# Substitutions in a nanobody against a Photobacterium ASCH domain-containing protein

The target was an ASCH domain-containing protein from Photobacterium.

Target sequence: MLKMAIIDLLFLSRFEEDILAGKKTITIRDEADSHYEVGSRVNGVIYEESRVFCQLDITGVEPVSIDALNQSHAERENMPLSVLKDVLEEIYPKTRDLYVVSFQLVAK

Starting nanobody, numbered sequentially rather than by an antibody scheme: QLQLVESGGGLVQAGGSLRLSCTASGFTKSMGWFRQGPGKEREFVASILSKTGYSYYADSVKGRFTISRDNAKNTLYLQMNSLKSEDTAVYYCAAVEEISFSKGFGFDYWGKGTRVTVSS

This is the structural model for those sequences.
Amino acid sequence: MLKMAIIDLLFLSRFEEDILAGKKTITIRDEADSHYEVGSRVNGVIYEESRVFCQLDITGVEPVSIDALNQSHAERENMPLSVLKDVLEEIYPKTRDLYVVSFQLVAK
Amino acid sequence: QLQLVESGGGLVQAGGSLRLSCTASGFTKSMGWFRQGPGKEREFVASILSKTGYSYYADSVKGRFTISRDNAKNTLYLQMNSLKSEDTAVYYCAAVEEISFSKGFGFDYWGKGTRVTVSS
């Protein structure tokens, strides 16, 4: 039986400011990193440092093909759509089937 | 085992410039620079994705520092302009071969660091 673990949602450090400012409200992940429970509270963690920077409430997990990403996704990621797709292709080169993980910053 | 070797550190007056280099011994999907100043925790400076060149910067260095990569030489650069005393630190090169958020991995490989001292 595995011990209970704190659930962490990791972000590249660039996104800390955008998340804290409410400009980034989704992150796009592969299947292996898509098993977040809607309604749960998770730690926002900086990938490069393993540093907790906030708490987030998970509000949605929806499948998406990278080819179906649109301007709404780009706006919620706070980046141009072409850049978003290029970055996702580099991070996830082996799959086109991704997941939109939606979240809300927990107010202090 | 991936090896990272930094160079280019030194003593520089405030307002000056330095360029740091880091050579990787193998493939990396992402590389970055971190720094640790006297009495401070290690902090993120900048990172770059190897293929797209998409770059990320800490707010404290935006507009002054530029990260870049020469994929043919497997070499990461940090061009540091308009240096301030607050930039004094040991600068570490870091890398990861594959990005995986599901495992909680950060950068897996680290150089030994290169010291930058900014005098007033």

All structures and binding outcomes described here were computed, not measured.

## Round 1: K51Y

Lys51, in the binder's CDR2 loop, was changed to tyrosine. The starting design could not be placed reliably on the target, so the lysine had no assignable contacts. The substitution was predicted to be neutral. Placement remained uncertain, leaving no structural explanation, and the starting design stayed on as the parent sequence.

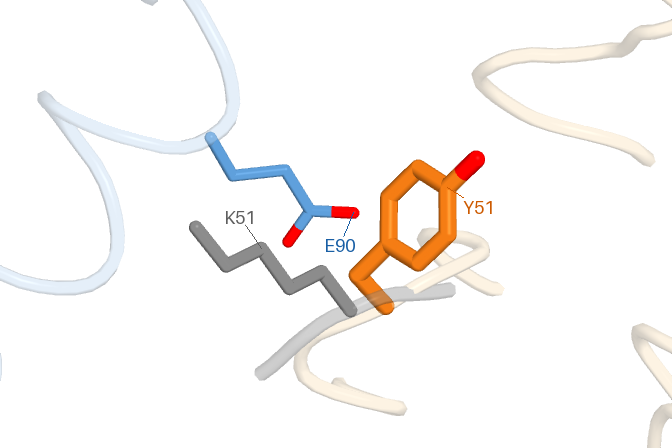
K51Y near target Glu90, with the old side chain in gray, the new one in orange and the target in blue. Throughout, dashed lines are the polar contacts of just the one model drawn; some don't hold up in repeat predictions, and the text doesn't count them.

## Round 2: K29Q

Glutamine replaced Lys29 in CDR1, another residue whose partners were unknown. This was predicted to be strongly beneficial, and the variant became the parent sequence. The binder now had a defined position, with Gln29 hydrogen bonding to the backbone of target Glu90. A neutral amide may suit this spot better than a charged amine, which is costly to withdraw from water.

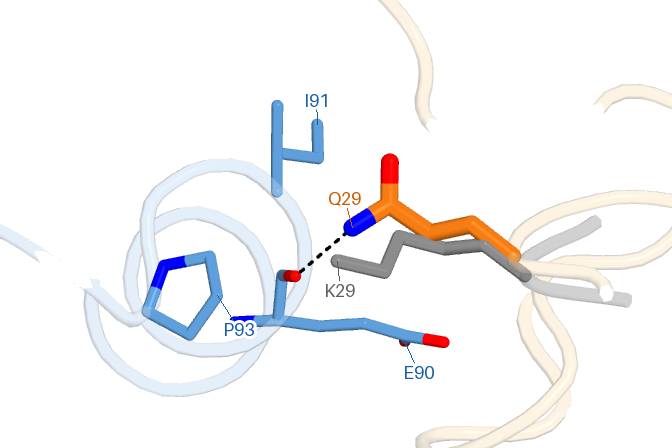
K29Q with target Glu90, Ile91 and Pro93.

## Round 3: Y54L

Tyr54 in CDR2, which lay against target Arg14, Val83 and Val87, became leucine. Predicted to be beneficial, the substitution was carried forward. Leu54 kept the contacts with Arg14 and Val87 but not Val83, while binder Thr52 also reached Val87. The smaller side chain may have let the loop settle closer to the target's helices.

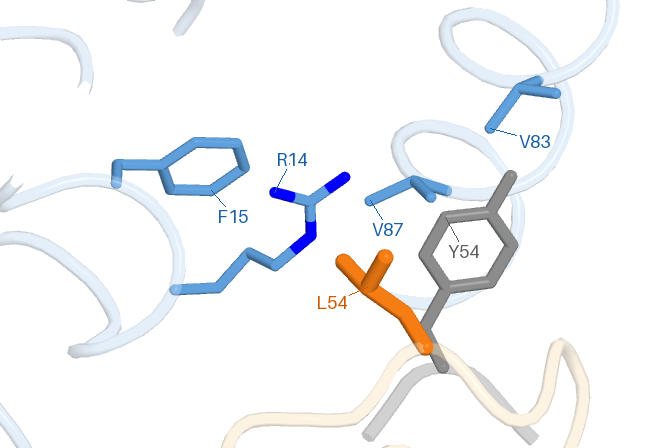
Y54L with target Arg14, Phe15, Val83 and Val87.

## Round 4: I99W

In CDR3, Ile99 touched target Tyr47 and was exchanged for tryptophan. The change was predicted to be strongly deleterious and was dropped. Trp99 reached target Leu12, Tyr47 and Ile91, and new contacts formed elsewhere. However, binder Ser47 lost its hydrogen bond to target Glu48, and binder Leu49 and Thr52 parted from target Leu12 and Val87, respectively. The bulky indole probably made its contacts at the expense of the surrounding fit.

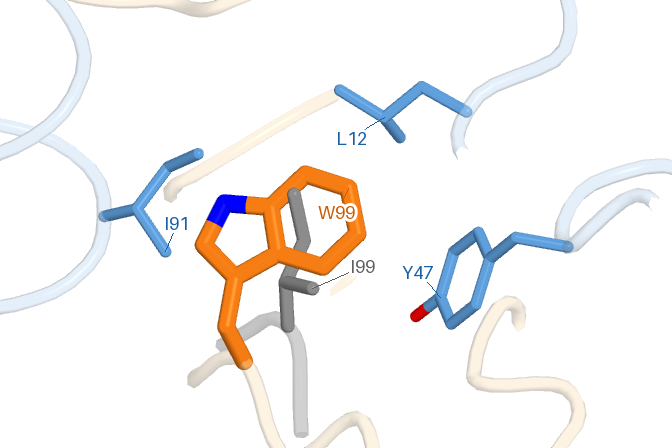
I99W with target Leu12, Tyr47 and Ile91.

## Round 5: Q29N

Binder Gln29, hydrogen bonded to the backbone of target Glu90, was shortened to asparagine. The predicted effect was deleterious, so glutamine stayed. Asn29 made the same hydrogen bond, and the contacts therefore did not explain the difference. One possibility is that the shorter side chain reached its partner with poorer geometry.

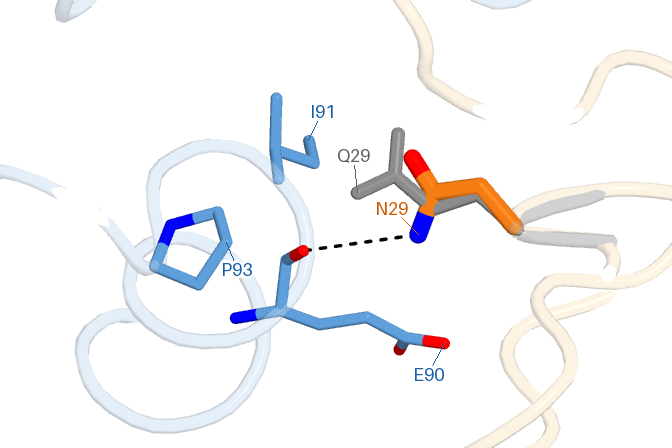
Q29N with target Glu90, Ile91 and Pro93.

## Round 6: S50H

Histidine took the place of binder Ser50, a CDR2 residue whose backbone hydrogen bonded to target Glu90. It was predicted to be deleterious and was not kept. The bond survived, as a main-chain interaction can when the side chain changes. The larger ring added no contact and may have crowded the loop.

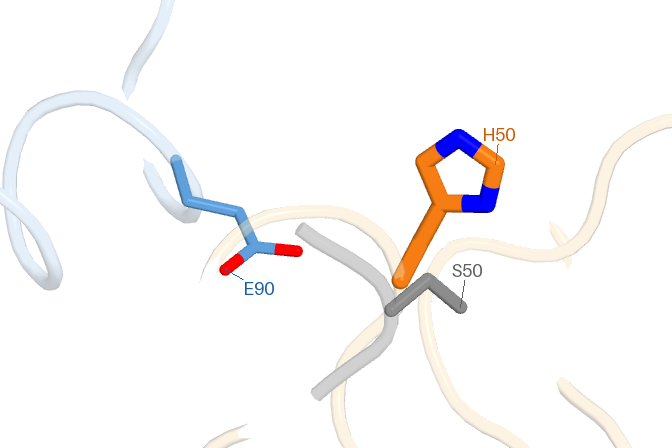
S50H with target Glu90.

## Round 7: G106M

Gly106 in CDR3 was replaced by methionine. The glycine had hydrogen bonded through its backbone to target Tyr47, including a link between the two main chains. The substitution was predicted to be deleterious, leaving the parent sequence unchanged.

Met106 rested against target Leu12, Tyr47 and Glu48 but lacked the glycine's hydrogen bonds. The backbones of binder Ser100 and Lys103 bonded to Tyr47 instead, while binder Ile99 left Tyr47 and Ser102 left target Asp33. Making room for a side chain apparently forced a less favorable loop arrangement.

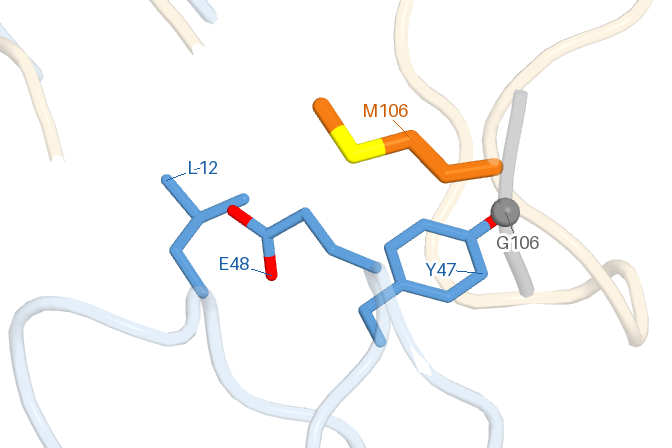
G106M with target Leu12, Tyr47 and Glu48.

## Round 8: I99D

Binder Ile99, in contact with target Tyr47, was changed to aspartate. The prediction was strongly deleterious, and isoleucine was retained. The variant could no longer be positioned with confidence, so its contacts could not be read. A short, charged side chain is plausibly a poor replacement for a hydrocarbon beside an aromatic ring.

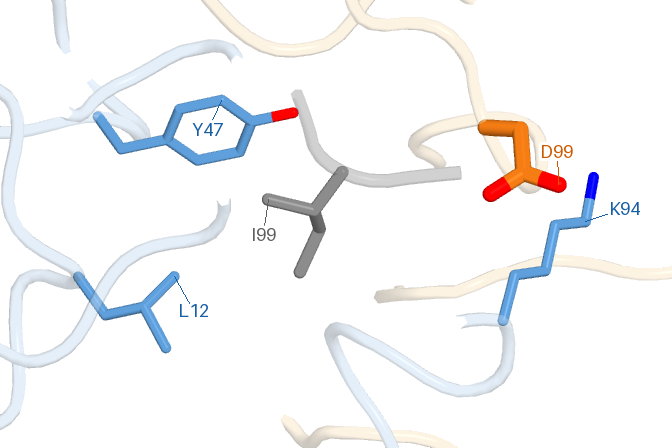
I99D, with the variant laid onto the parent's pose, beside target Leu12, Tyr47 and Lys94.

## Round 9: F101D

Phe101 in CDR3 sat among target Leu10, Leu12, Arg29 and Tyr47. Replacing it with aspartate was predicted to be strongly deleterious, and the variant was set aside. Asp101 lost all those partners and only grazed target Lys94. Binder Leu49 and Ser102 also separated from target Leu12 and Asp33, although other contacts appeared around target Val87, Ile91 and Tyr92. The ring seems to have anchored CDR3 in a largely nonpolar site unsuited to a carboxylate.

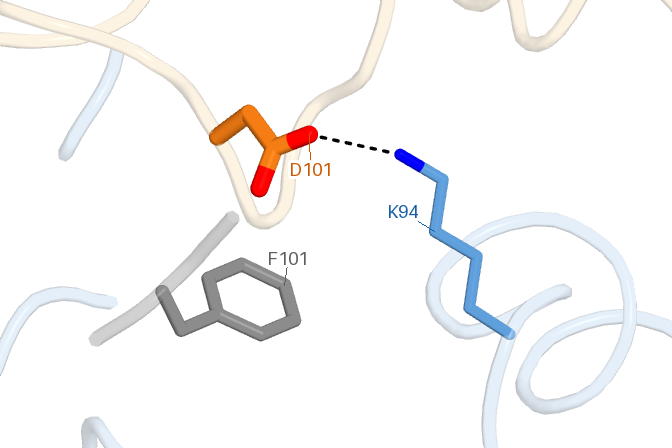
F101D, with the parent binder laid onto the variant's pose, near target Lys94.

## Round 10: F105L

Further along CDR3, Phe105 touched target Leu10 and Ser50 and was converted to leucine. This was predicted to be neutral, so the parent sequence stood. Leu105 kept both partners, suggesting that an aliphatic group could do the ring's job here. The salt bridge between binder Glu98 and target Lys94 disappeared with no evident net cost.

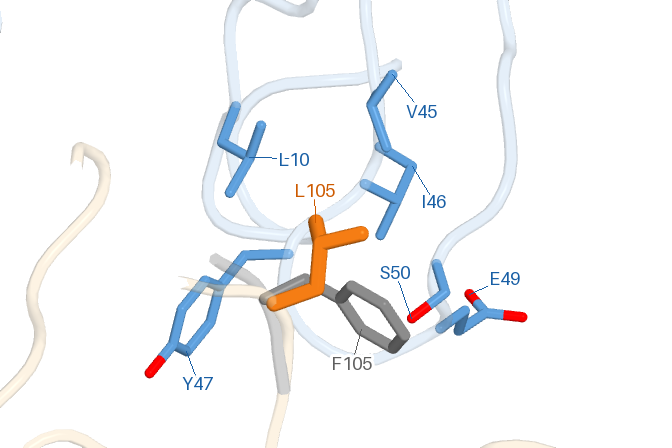
F105L with target Leu10, Val45, Ile46, Tyr47, Glu49 and Ser50.

## Round 11: S102I

Isoleucine was substituted for CDR3 Ser102, which lay against target Ala32 and Asp33. The predicted effect was neutral, and serine remained. Ile102 met the same residues and no others. Extra hydrocarbon probably had little to offer beside a charged aspartate.

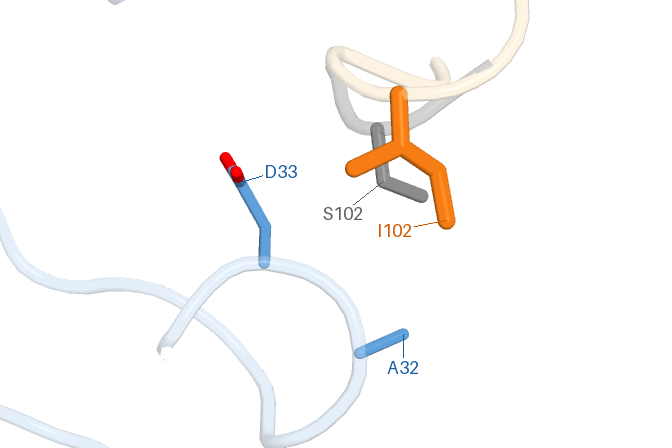
S102I with target Ala32 and Asp33.

## Round 12: F101Q

Binder Phe101, the partner of target Leu10, Leu12, Arg29 and Tyr47, was next changed to glutamine. Predicted to be strongly deleterious, this substitution was discarded. Gln101 found no consistent partner and the binder shifted, losing the hydrogen bond from its Ser47 to target Glu48 along with contacts made by its Leu49 and Ser102. Because glutamine is uncharged, the result suggested that aspartate's charge had not been the only problem, and that nonpolar bulk mattered.

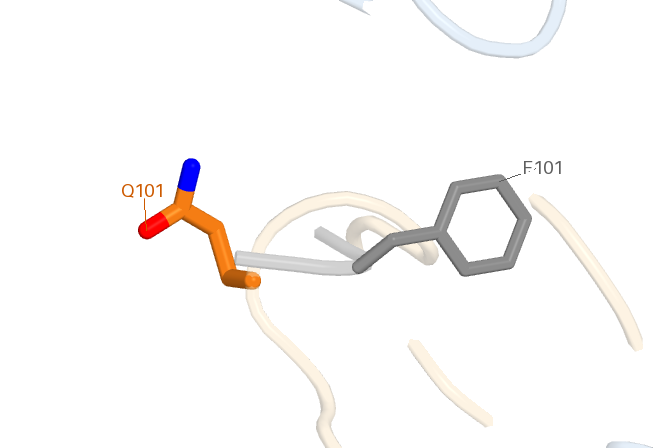
F101Q, with the parent binder laid onto the variant's pose and no target residue near enough to be drawn.

## Round 13: G106Y

Tyrosine replaced binder Gly106, whose backbone was hydrogen bonded to target Tyr47. The change was predicted to be deleterious, and glycine was kept. Like methionine, Tyr106 contacted target Leu12, Tyr47 and Glu48 but gave up the backbone bonds, and binder Ser102 again lost target Asp33. The same pattern from such different side chains implied that glycine's small size or flexibility allowed the main chains to meet.

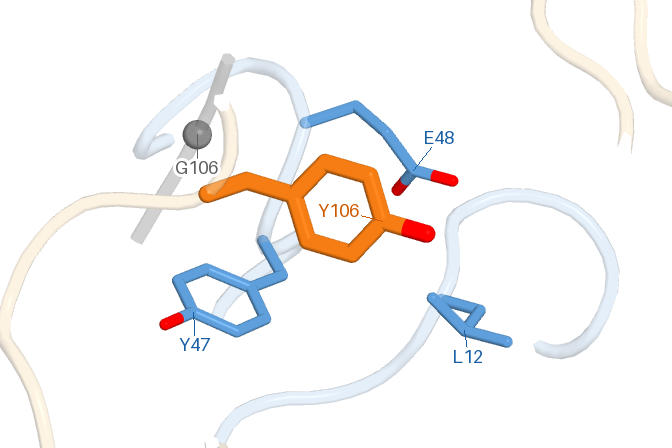
G106Y with target Leu12, Tyr47 and Glu48.

## Round 14: F101L

Leucine was tried in place of binder Phe101, whose ring met target Leu10, Leu12, Arg29 and Tyr47. It was predicted to be deleterious and was not adopted, though the penalty was smaller than with aspartate or glutamine. Leu101 held on to Leu10, Arg29 and Tyr47, but both this position and binder Leu49 lost Leu12. New contacts from binder Phe105 and Phe107 evidently did not compensate. Leucine likely supplied suitable chemistry with too little volume.

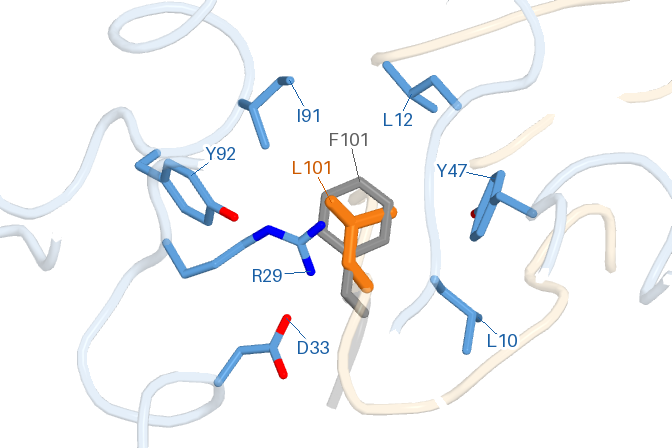
F101L with target Leu10, Leu12, Arg29, Asp33, Tyr47, Ile91 and Tyr92.

## Round 15: L49N

Near the start of CDR2, binder Leu49 touched target Leu12 and Glu90. Its substitution by asparagine was predicted to be strongly deleterious, so leucine stayed. No dependable placement emerged for the variant. Since the two residues are broadly similar in shape, lost hydrophobicity was the likeliest cause.

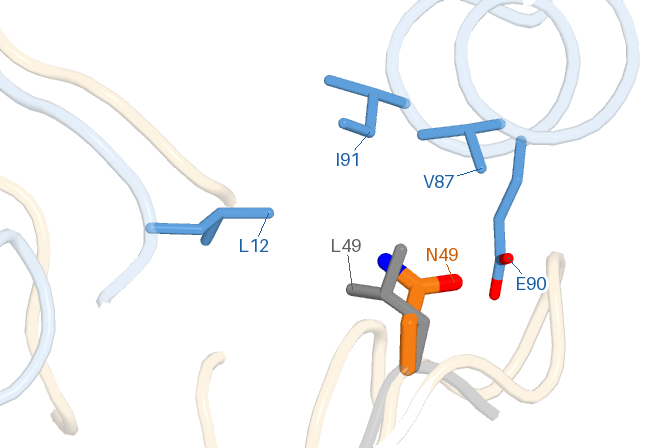
L49N, with the variant laid onto the parent's pose, beside target Leu12, Val87, Glu90 and Ile91.

## Round 16: F101S

Serine replaced binder Phe101 in its site among target Leu10, Leu12, Arg29 and Tyr47. The outcome was predicted to be strongly deleterious, and the parent sequence was retained. Ser101 touched only target Asp33. The disturbance extended to the binder's framework, where Phe44 traded target Glu49 for Ser13 and Ser47 lost its bond to target Glu48. A small polar group presumably could not fill the space left by the ring.

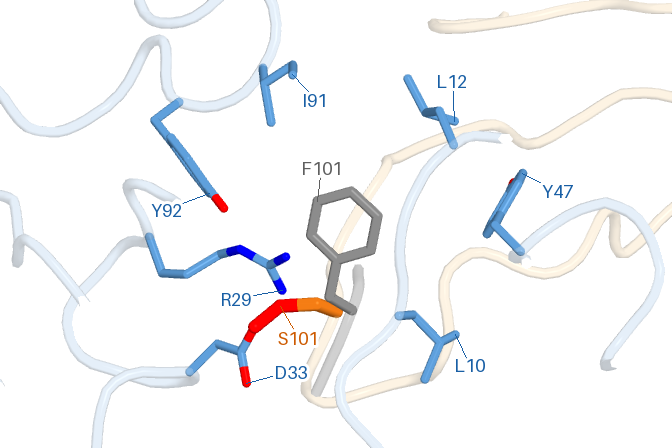
F101S with target Leu10, Leu12, Arg29, Asp33, Tyr47, Ile91 and Tyr92.

## Round 17: S30Y

Ser30 in CDR1, which had no persistent contact with the target, became tyrosine. This substitution was predicted to be beneficial and joined the parent sequence. Tyr30 lay against target Leu12, Tyr47 and Glu48 and hydrogen bonded to Glu48.

Binder Ser47 gave up its own bond to Glu48, and binder Leu49 exchanged target Leu12 for Val87. Meanwhile, the backbone of binder Ser55 bonded to target Arg14, and binder Ile99 reached target Ile91. Methionine and tyrosine at position 106 had touched the same patch as Tyr30. Reaching it from position 30 probably paid off because the Gly106 backbone bonds stayed intact.

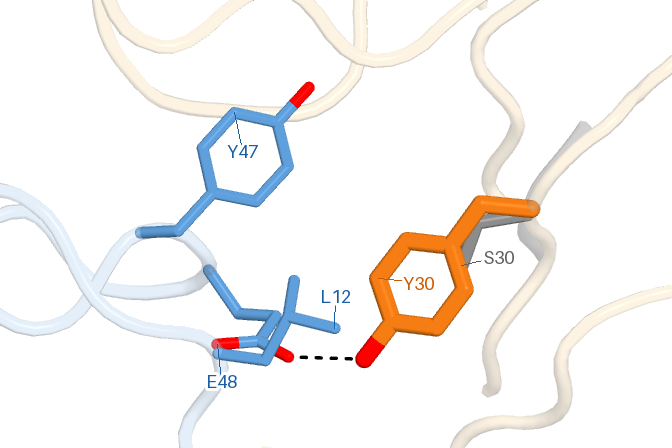
S30Y with target Leu12, Tyr47 and Glu48.

## The final design

The highest-ranked design carried K29Q, S30Y and Y54L. It was predicted to bind far better than the starting nanobody, and its interface was modelled with confidence.

Final sequence: QLQLVESGGGLVQAGGSLRLSCTASGFTQYMGWFRQGPGKEREFVASILSKTGLSYYADSVKGRFTISRDNAKNTLYLQMNSLKSEDTAVYYCAAVEEISFSKGFGFDYWGKGTRVTVSS

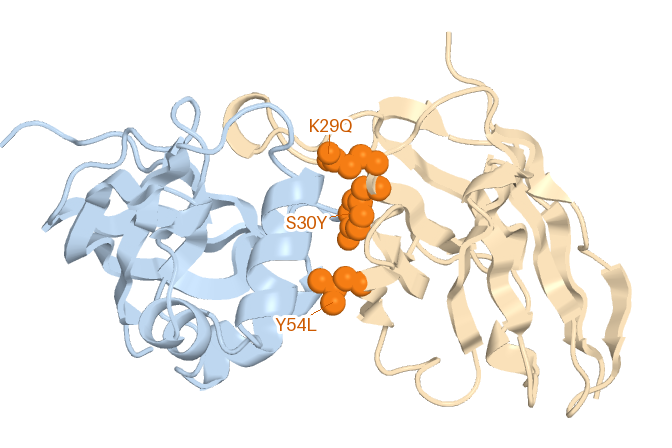
The whole final complex, with the target in pale blue, the binder in pale orange and the side chains that differ from the start as orange spheres.

## What this target wants from a binder

The predictions favored a binder that covered the largely nonpolar surface around target Leu10, Leu12 and Tyr47. In CDR3, this meant phenylalanine at 101, a moderately sized hydrophobic residue such as isoleucine at 99, and glycine at 106 for backbone hydrogen bonds to Tyr47. A tyrosine at binder position 30 extended that cover and added a hydrogen bond to target Glu48.

Along the target helix bearing Val87 and Glu90, the predictions favored glutamine at binder position 29 and leucine at 49, with the backbone of binder residues 50 to 52 hydrogen bonding to Glu90. Serine was preferred to histidine at 50, and leucine to tyrosine at 54, beside target Arg14. Binder positions 102 and 105 were more tolerant, accepting isoleucine and leucine, respectively, with little predicted change.

The predictions weighed most heavily against polar or charged replacements for binder Leu49, Ile99 and Phe101, and against tryptophan at 99. They also disfavored large side chains at 106. Added bulk helped where it reached the target from a previously unengaged position while leaving the main anchors in place.